A nanobody against a mixed surface of strands and polar loops

A surface that mixes hydrocarbon with charge poses a double problem: a binder must cover the nonpolar side chains while replacing the water it strips from their polar neighbours. This site on the soluble ligand binding domain-containing protein of Coraliomargarita sinensis is such a surface. Its strands expose leucine, isoleucine and tyrosine among polar residues, and the adjoining loops carry glutamates, lysines and a histidine.

The target sequence, possibly a single domain of the protein, is: MVTVLGHGVVEGKEGHYYFKTGYTLRQLLTDGTVELIKYPARVIRIQRESDKKKIISVDRKKLIEDPNIDGFTLKEGDIIYITEPFL

The starting nanobody, of 123 residues, is: QVQLVESGGGLVQAGGSLRLSCAASGATYYTYIMTWFRQAPGKEREFVAAVFISDGRTTYLPSVKGRFTISRDNAKNTVYLQMSSLKPEDTAVYYCGGLYRIDRRTDEYQRYWGQGTQVTVSS

Predicted structure:
């Protein structure tokens, strides 16, 4: 289970998302599981339970568009921040 | 650096109410979102509620919607979780967390957590 938050997610669709072992952030973003606004921020931020002080940054465009980039395997307790674009 | 301190936890009977507080200090950063999470023994951390500071939009765990309310007092730099119709399954340590932009001119964030406050709901 992971938590998805931020204004890059369609209002009412933030919250918990359940997944099987080996599920990736690429899959979460591309298989229709989470509903995103048309133009969410390019950088997605993940906080892992194992290191509560650290934020992992992932380039959404590269993650989706480049099959050679690792899909970013999700872990139990991950908090995923998908924000609106920064101007 | 930001410091978050929770308070207001305690022992309460089922059906009762509690108000948790999360006081922020040292905040020179732009606050993006304030959150409450909870963790019961042997369970994973669970999202409870969030408030976006820019527009006041809130979101809730479905099982607490209608019973819990997250709010912010800008003058006191404090976020609250008003809990009503409490159930034994709400028993957990409640954590306040914040995502803060480091600089208004960059897209960089820091994440801070409080120490947690225990809520125990007896039947």
């Amino acid at each position: 289970m992971v938590t998805v938050l931020g204004h890059g997610v369609v209002e009412g669709k933030e919250g918990h998302y359940y997944f099987k072992t080996g599920y990736t952030l690429r899959q979460l973003l591309t298989d229709g599981t989470v509903e995103l606004i048309k133009y969410p921020a390019r950088v997605i931020r993940i906080q892992r339970e194992s290191d509560k002080k650290k934020i992992i940054s992932v380039d959404r465009k590269k993650l989706i568009e480049d099959p050679n980039i690792d899909g970013f395997t999700l872990k139990e307790g991950d908090i995923i921040y998908i924000t609106e674009p920064f101007l | 650096q930001v410091q978050l301190v929770e308070s207001g936890g305690g022992l309460v009977q089922a059906g009762g109410s509690l108000r948790l507080s999360c006081a922020a200090s040292g905040a020179t950063y732009y606050t993006y979102i304030m959150t409450w999470f909870r963790q019961a023994p042997g369970k994973e951390r669970e999202f409870v509620a969030a408030v976006f500071i820019s527009d006041g939009r809130t979101t809730y765990l479905p099982s607490v919607k209608g019973r819990f309310t997250i709010s912010r007092d800008n003058a006191k730099n404090t976020v609250y979780l008003q809990m009503s119709s409490l159930k034994p399954e709400d028993t957990a340590v409640y954590y306040c967390g914040g995502l803060y932009r480091i600089d208004r001119r960059t897209d960089e964030y820091q994440r801070y957590w409080g120490q947690g406050t225990q809520v125990t709901v007896s039947s």

All structures here are predictions, and all changes in binding are computed from them rather than measured. Residues are numbered sequentially along each chain, without an antibody numbering scheme. Each mutant is made from and compared with the incumbent, the best design so far.

Arg57→Pro alters a CDR2 arginine that hydrogen-bonds to target His7 and forms salt bridges with target Glu11 and Glu14. The mutant is predicted to bind much worse. No reliable pose emerges, so its contacts are unknown. Besides removing the arginine's interactions, proline restricts the backbone and lacks an amide hydrogen, which may distort CDR2.

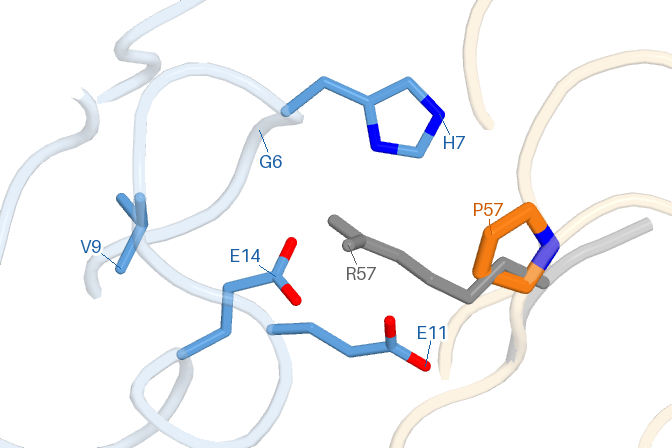
Arg57→Pro overlaid on the incumbent's pose, with the old side chain in gray, the new in orange, and target residues including His7, Glu11 and Glu14 in blue. Dashes in these pictures mark polar contacts in a single prediction; a bond that most other predictions lack is treated as absent in the text.

In CDR3, Tyr109→His replaces a ring that lies against target Arg45. The predicted loss is large, and the mutant cannot be placed on the target with confidence. The smaller, more polar imidazole may be a poor substitute for tyrosine's broad face beside an arginine.

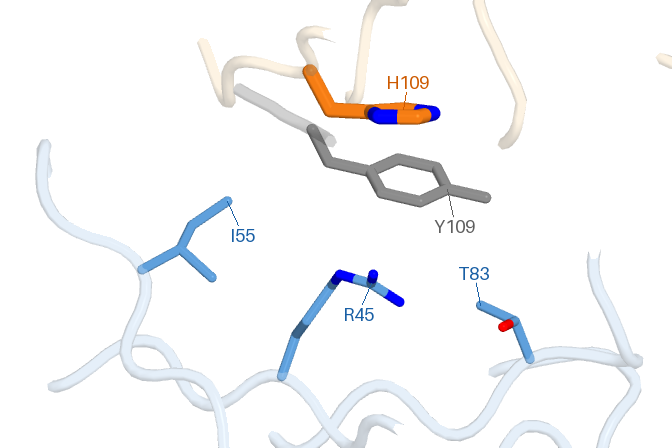
Tyr109→His overlaid on the incumbent's pose, near target Arg45, Ile55 and Thr83.

Thr59→Ala trims a CDR2 residue that only grazes target Glu14. Predicted binding is essentially unchanged. Alanine keeps the same marginal contact, suggesting that the threonine hydroxyl contributes little, and the starting design remains the incumbent.

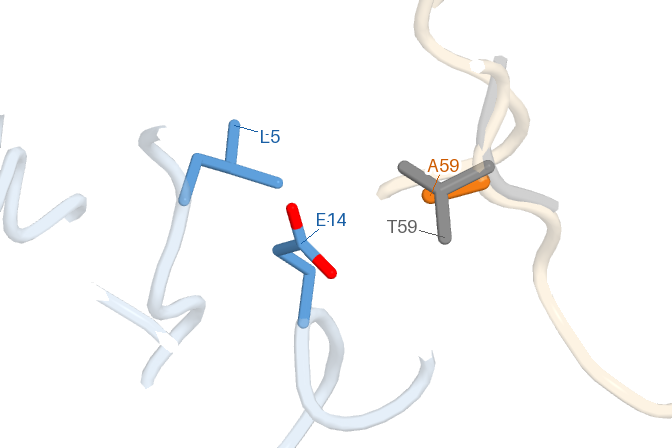
Thr59→Ala beside target Leu5 and Glu14.

Asp55→Thr removes a CDR2 carboxylate that hydrogen-bonds to target His7. This is predicted to impair binding severely, and no dependable pose is found. Threonine's branched, neutral side chain may fail to reproduce the bond to histidine, or may change the shape of the loop.

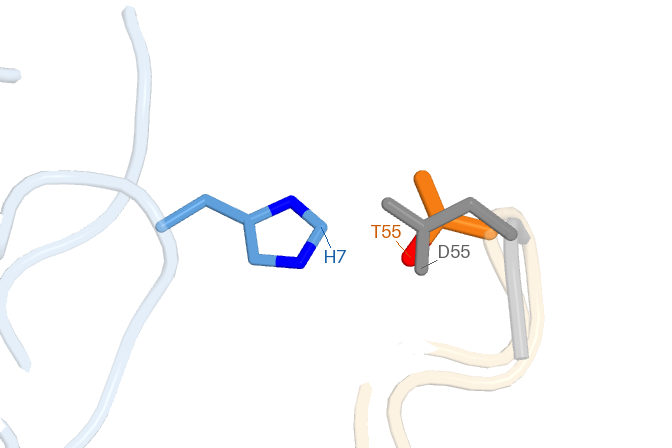
Asp55→Thr with target His7.

Phe52→Tyr adds a hydroxyl to a CDR2 ring resting on target Gly6, His7 and Glu14. The result is a large predicted gain, and this mutant becomes the incumbent. The ring still covers Gly6 and His7, and the residue now hydrogen-bonds to the Gly6 backbone and to Glu14. Elsewhere, binder Tyr32 gains contact with Gly6, while binder Arg111 loses a hydrogen bond to target Gln47. The likely advantage is that tyrosine satisfies polar groups beside a ring that already fits.

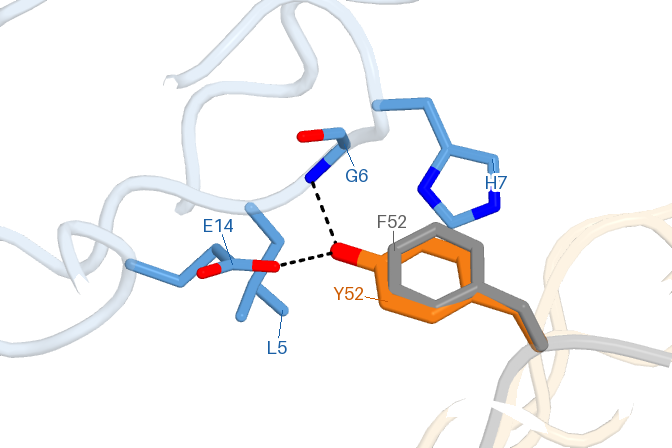
Phe52→Tyr among target Leu5, Gly6, His7 and Glu14.

Arg111→Gln neutralizes a CDR3 residue that touches target Ile55 and Tyr81 and hydrogen-bonds to the latter. The mutant is predicted to bind much better, so Gln111 is carried forward with Tyr52. Glutamine keeps the bond to Tyr81 and fits against target Gln47 and Ile55. The binder's own Arg45, in the framework, gains hydrogen bonds to the target backbone at Gln47 and Gly77, along with contact to Ile79. A shorter, uncharged side chain probably costs less to bury on this partly nonpolar patch and may let the framework settle closer.

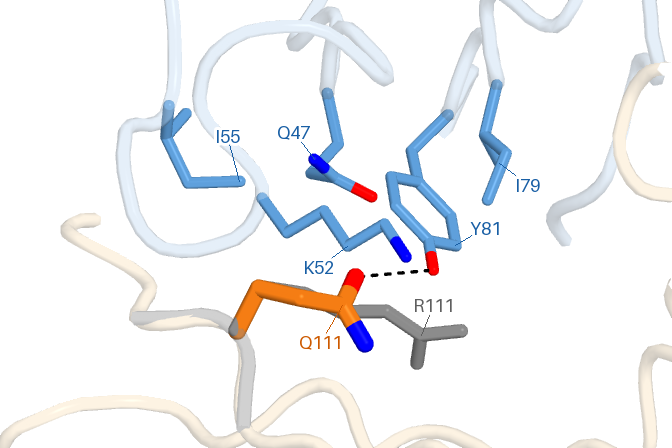
Arg111→Gln with target Gln47, Lys52, Ile55, Ile79 and Tyr81.

Arg57→Leu returns to the arginine that engages target His7, Glu11 and Glu14. Predicted binding holds about level, and the incumbent stays. Leucine leans on His7 but makes neither the hydrogen bond nor the salt bridges. These therefore appear dispensable, at least in this incumbent, and the earlier loss with proline more likely reflects its effect on the backbone.

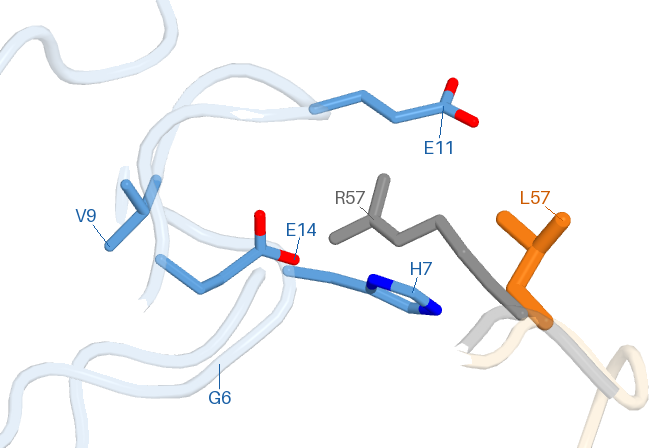
Arg57→Leu near target His7, Glu11 and Glu14.

Arg101→Leu changes a CDR3 residue lying against target Phe86. There is no appreciable predicted change, and the mutation is not kept. Leucine meets the same ring, so this contact seems to need no positive charge.

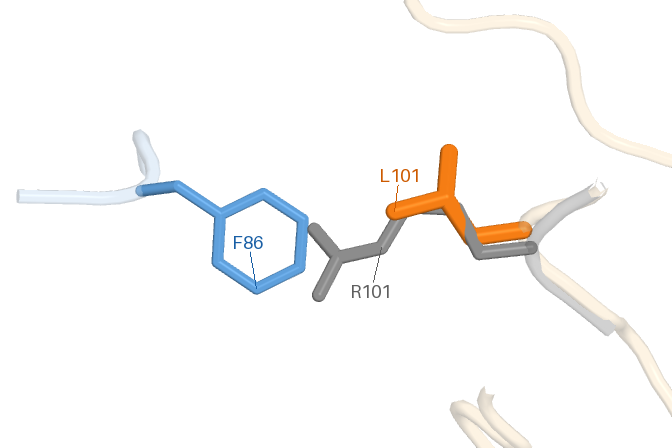
Arg101→Leu beside target Phe86.

Thr106→His puts a ring at a CDR3 position that just brushes target Phe86. The mutant is predicted to bind about as well as the incumbent, which stays. Histidine finds no consistent partner on the target and probably faces solvent.

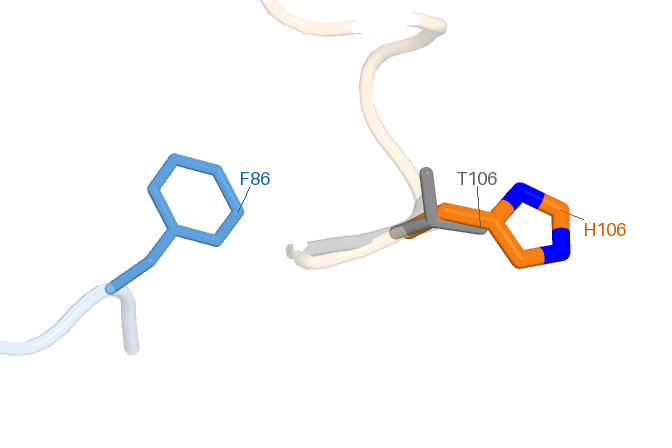
Thr106→His with target Phe86.

Gln111→Trp replaces the amide that sits against target Gln47 and Ile55 and bonds to Tyr81. A large predicted loss follows. Tryptophan contacts Gln47, Ile55 and Ile79 but gives up the Tyr81 hydrogen bond. In CDR1, binder Tyr32 also loses its hydrogen bonds to target His7 and Glu84 and its contact with Thr83. The bulky indole may shift the whole nanobody, so that a local substitution has a distant cost.

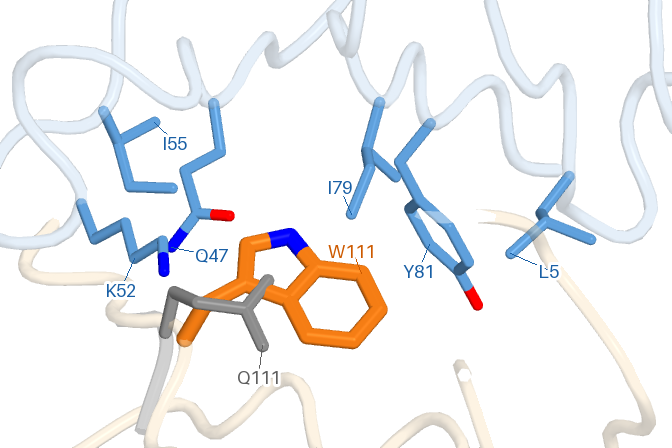
Gln111→Trp among target Gln47, Ile55, Ile79 and Tyr81.

Arg104→Thr shortens a CDR3 side chain at the fringe of target Phe86. The prediction is neutral, leaving the incumbent in place. Threonine's contact is just as slight, as expected of a peripheral position.

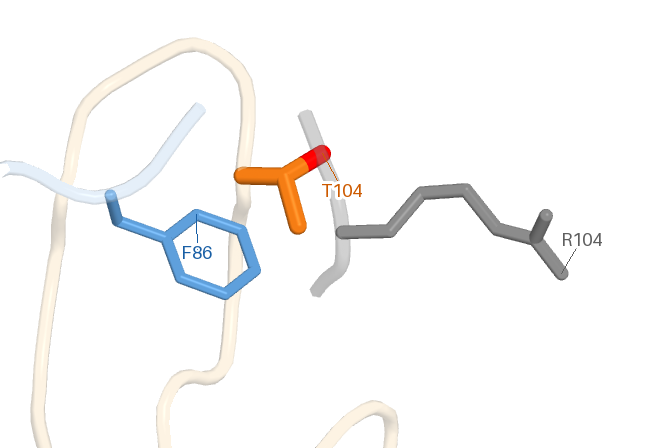
Arg104→Thr near target Phe86.

Gln111→Phe offers target Gln47, Ile55 and Tyr81 a benzene ring in place of the amide they contact. It is predicted to bind worse. Phenylalanine touches all three but cannot hydrogen-bond to Tyr81, and neighbouring binder Gln110 loses its bond to the backbone of target Lys53. Taken with arginine and tryptophan, this suggests that the position favors a side chain that is at once compact, neutral and able to bond to Tyr81.

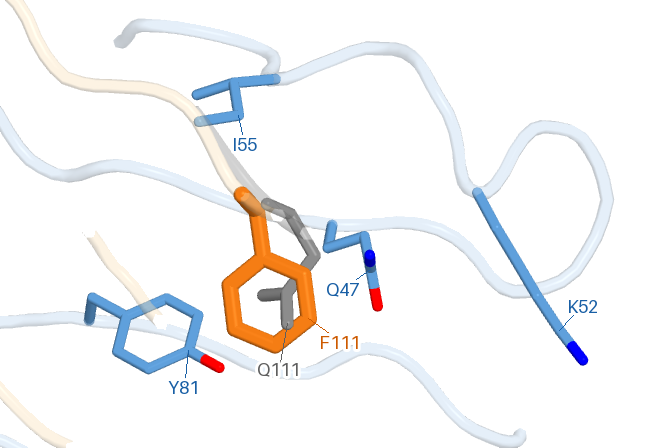
Gln111→Phe with target Gln47, Lys52, Ile55 and Tyr81.

Asp107→Gly strips the side chain from a CDR3 residue that touches target Phe86 and holds target Arg45 through a salt bridge and a backbone hydrogen bond. Predicted binding scarcely moves, and the incumbent stands. Of those contacts only the backbone bond survives. The salt bridge may be worth little because pairing exposed charges barely repays their lost hydration.

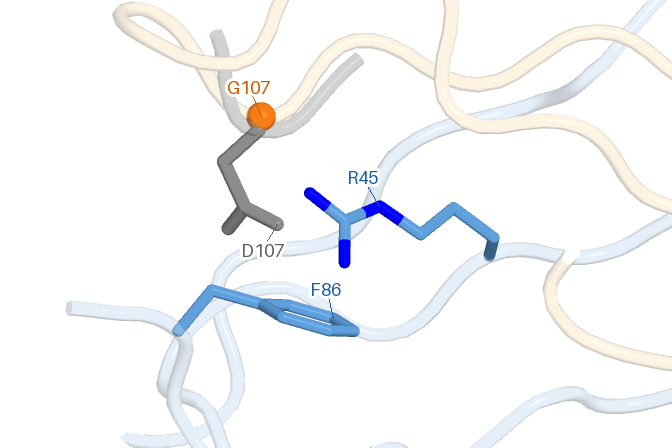
Asp107→Gly beside target Arg45 and Phe86.

Leu99→Tyr enlarges a CDR3 residue resting on target Tyr81. Neither gain nor loss is predicted, so leucine is retained. Tyrosine keeps that contact, while binder Arg45 gains a backbone hydrogen bond with target Glu49 and binder Tyr52 loses its bond to target Glu14. The position seems to have room for a ring, and the remote changes may offset each other.

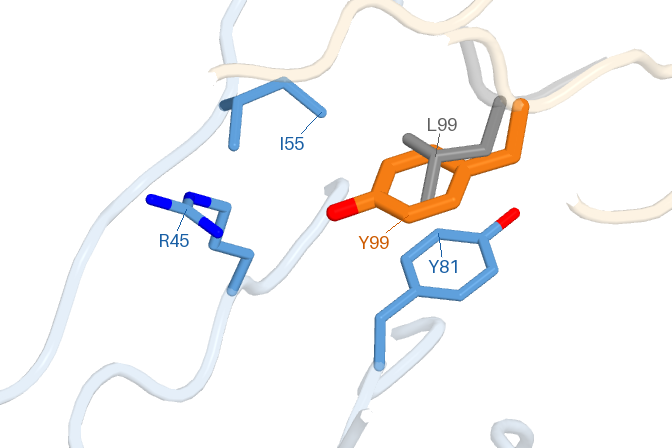
Leu99→Tyr near target Arg45, Ile55 and Tyr81.

Tyr32→Asn replaces the CDR1 ring that lies across target Gly6, Thr83 and Glu84 and hydrogen-bonds to Glu84 and the His7 backbone. The mutation is predicted to impair binding. Asparagine retains only a glancing contact with Thr83, and binder Tyr52 and Gln110 lose their bonds to target Glu14 and Lys53, respectively. Although polar, asparagine is probably too short to span the two target loops that tyrosine joins.

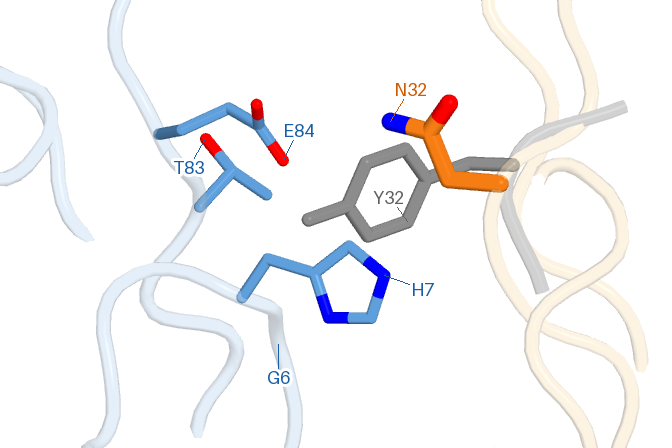
Tyr32→Asn with target Gly6, His7, Thr83 and Glu84.

Tyr109→Arg exchanges the ring beside target Arg45 for a long, flexible side chain. The outcome is a predicted loss. The new arginine still contacts Arg45 and reaches the backbone of target Leu87 with a hydrogen bond, but it brings two positive charges together. Binder Tyr32 also loses its bonds to target His7 and Glu84. Repulsion plausibly contributes, though the histidine result suggests that the large aromatic face matters in its own right.

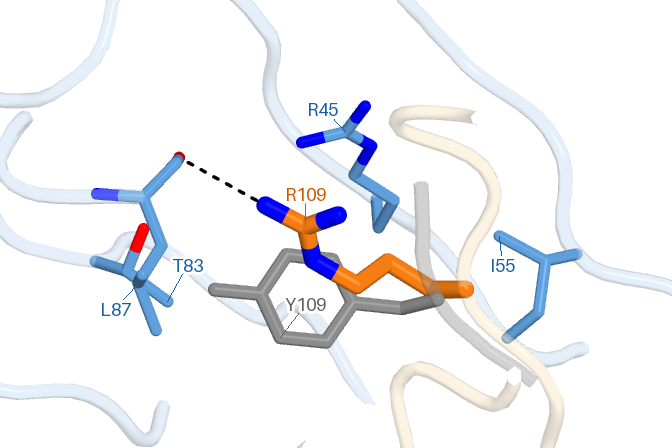
Tyr109→Arg among target Arg45, Ile55, Thr83 and Leu87.

Arg105→Ser removes a CDR3 charge that hardly reaches target Phe86. Binding is predicted to stay much the same, and the incumbent is unchanged. Serine makes no lasting target contact, but there was apparently little to lose.

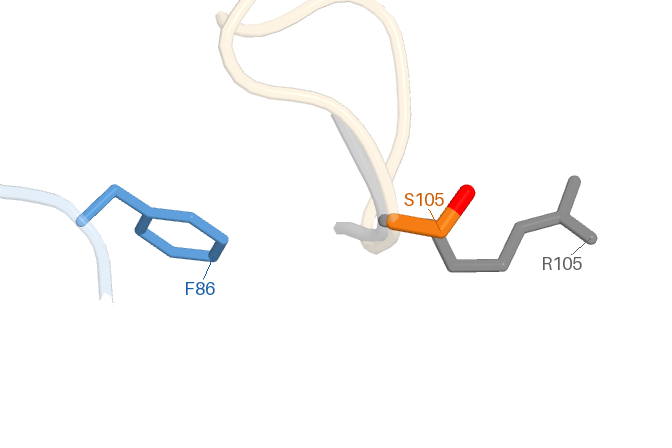
Arg105→Ser with target Phe86.

Thr106→Phe places an aromatic side chain where threonine skims target Phe86. The mutant is predicted to bind comparably and is not adopted. The two rings barely meet, suggesting that the loop does not hold them in position to stack.

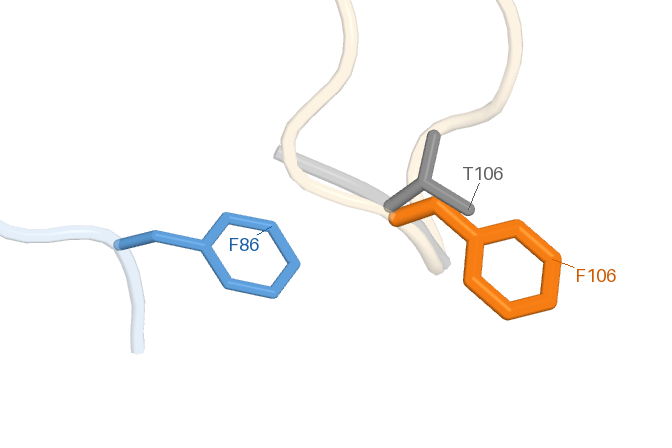
Thr106→Phe near target Phe86.

The best design overall carries Phe52→Tyr and Arg111→Gln. It is predicted to bind much better than the starting nanobody, and its interface is modelled with confidence.

Its sequence is: QVQLVESGGGLVQAGGSLRLSCAASGATYYTYIMTWFRQAPGKEREFVAAVYISDGRTTYLPSVKGRFTISRDNAKNTVYLQMSSLKPEDTAVYYCGGLYRIDRRTDEYQQYWGQGTQVTVSS

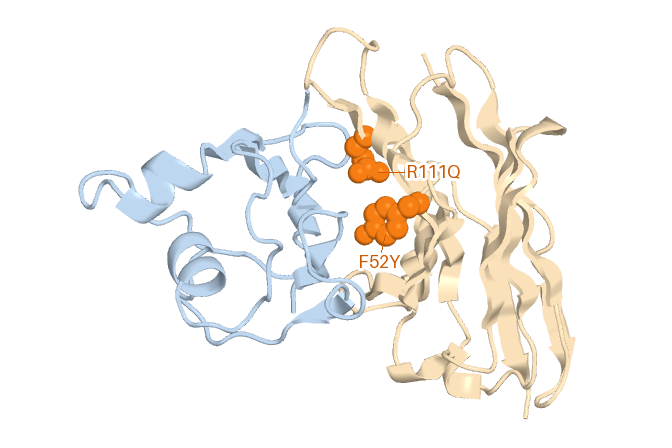
The final complex, with the target in pale blue, the binder in pale orange, and binder Tyr52 and Gln111 as orange spheres.

Against this target, the predictions favor side chains that pack and hydrogen-bond at once. Binder Tyr52 does both at target Gly6, His7 and Glu14, binder Tyr32 bridges from that loop to target Thr83 and Glu84, and a compact, neutral Gln111 serves target Gln47, Ile55 and Tyr81. They also favor keeping binder Asp55 beside target His7 and the broad ring of binder Tyr109 against target Arg45. The nanobody's framework residues Phe37, Arg45, Phe47 and Trp113 cover the strands around target Thr3, Leu5, Gln47 and Ile79, though no mutant tests them.

The predictions disfavor proline at binder position 57, threonine at 55, a short side chain at 32, histidine or arginine at 109, and aromatic bulk or arginine at 111. They are largely indifferent to removing the salt bridges at either 57 or 107, to a ring at 99, and to the CDR3 substitutions tried around target Phe86. The predicted gains come from neutral polar groups placed where the two surfaces already meet.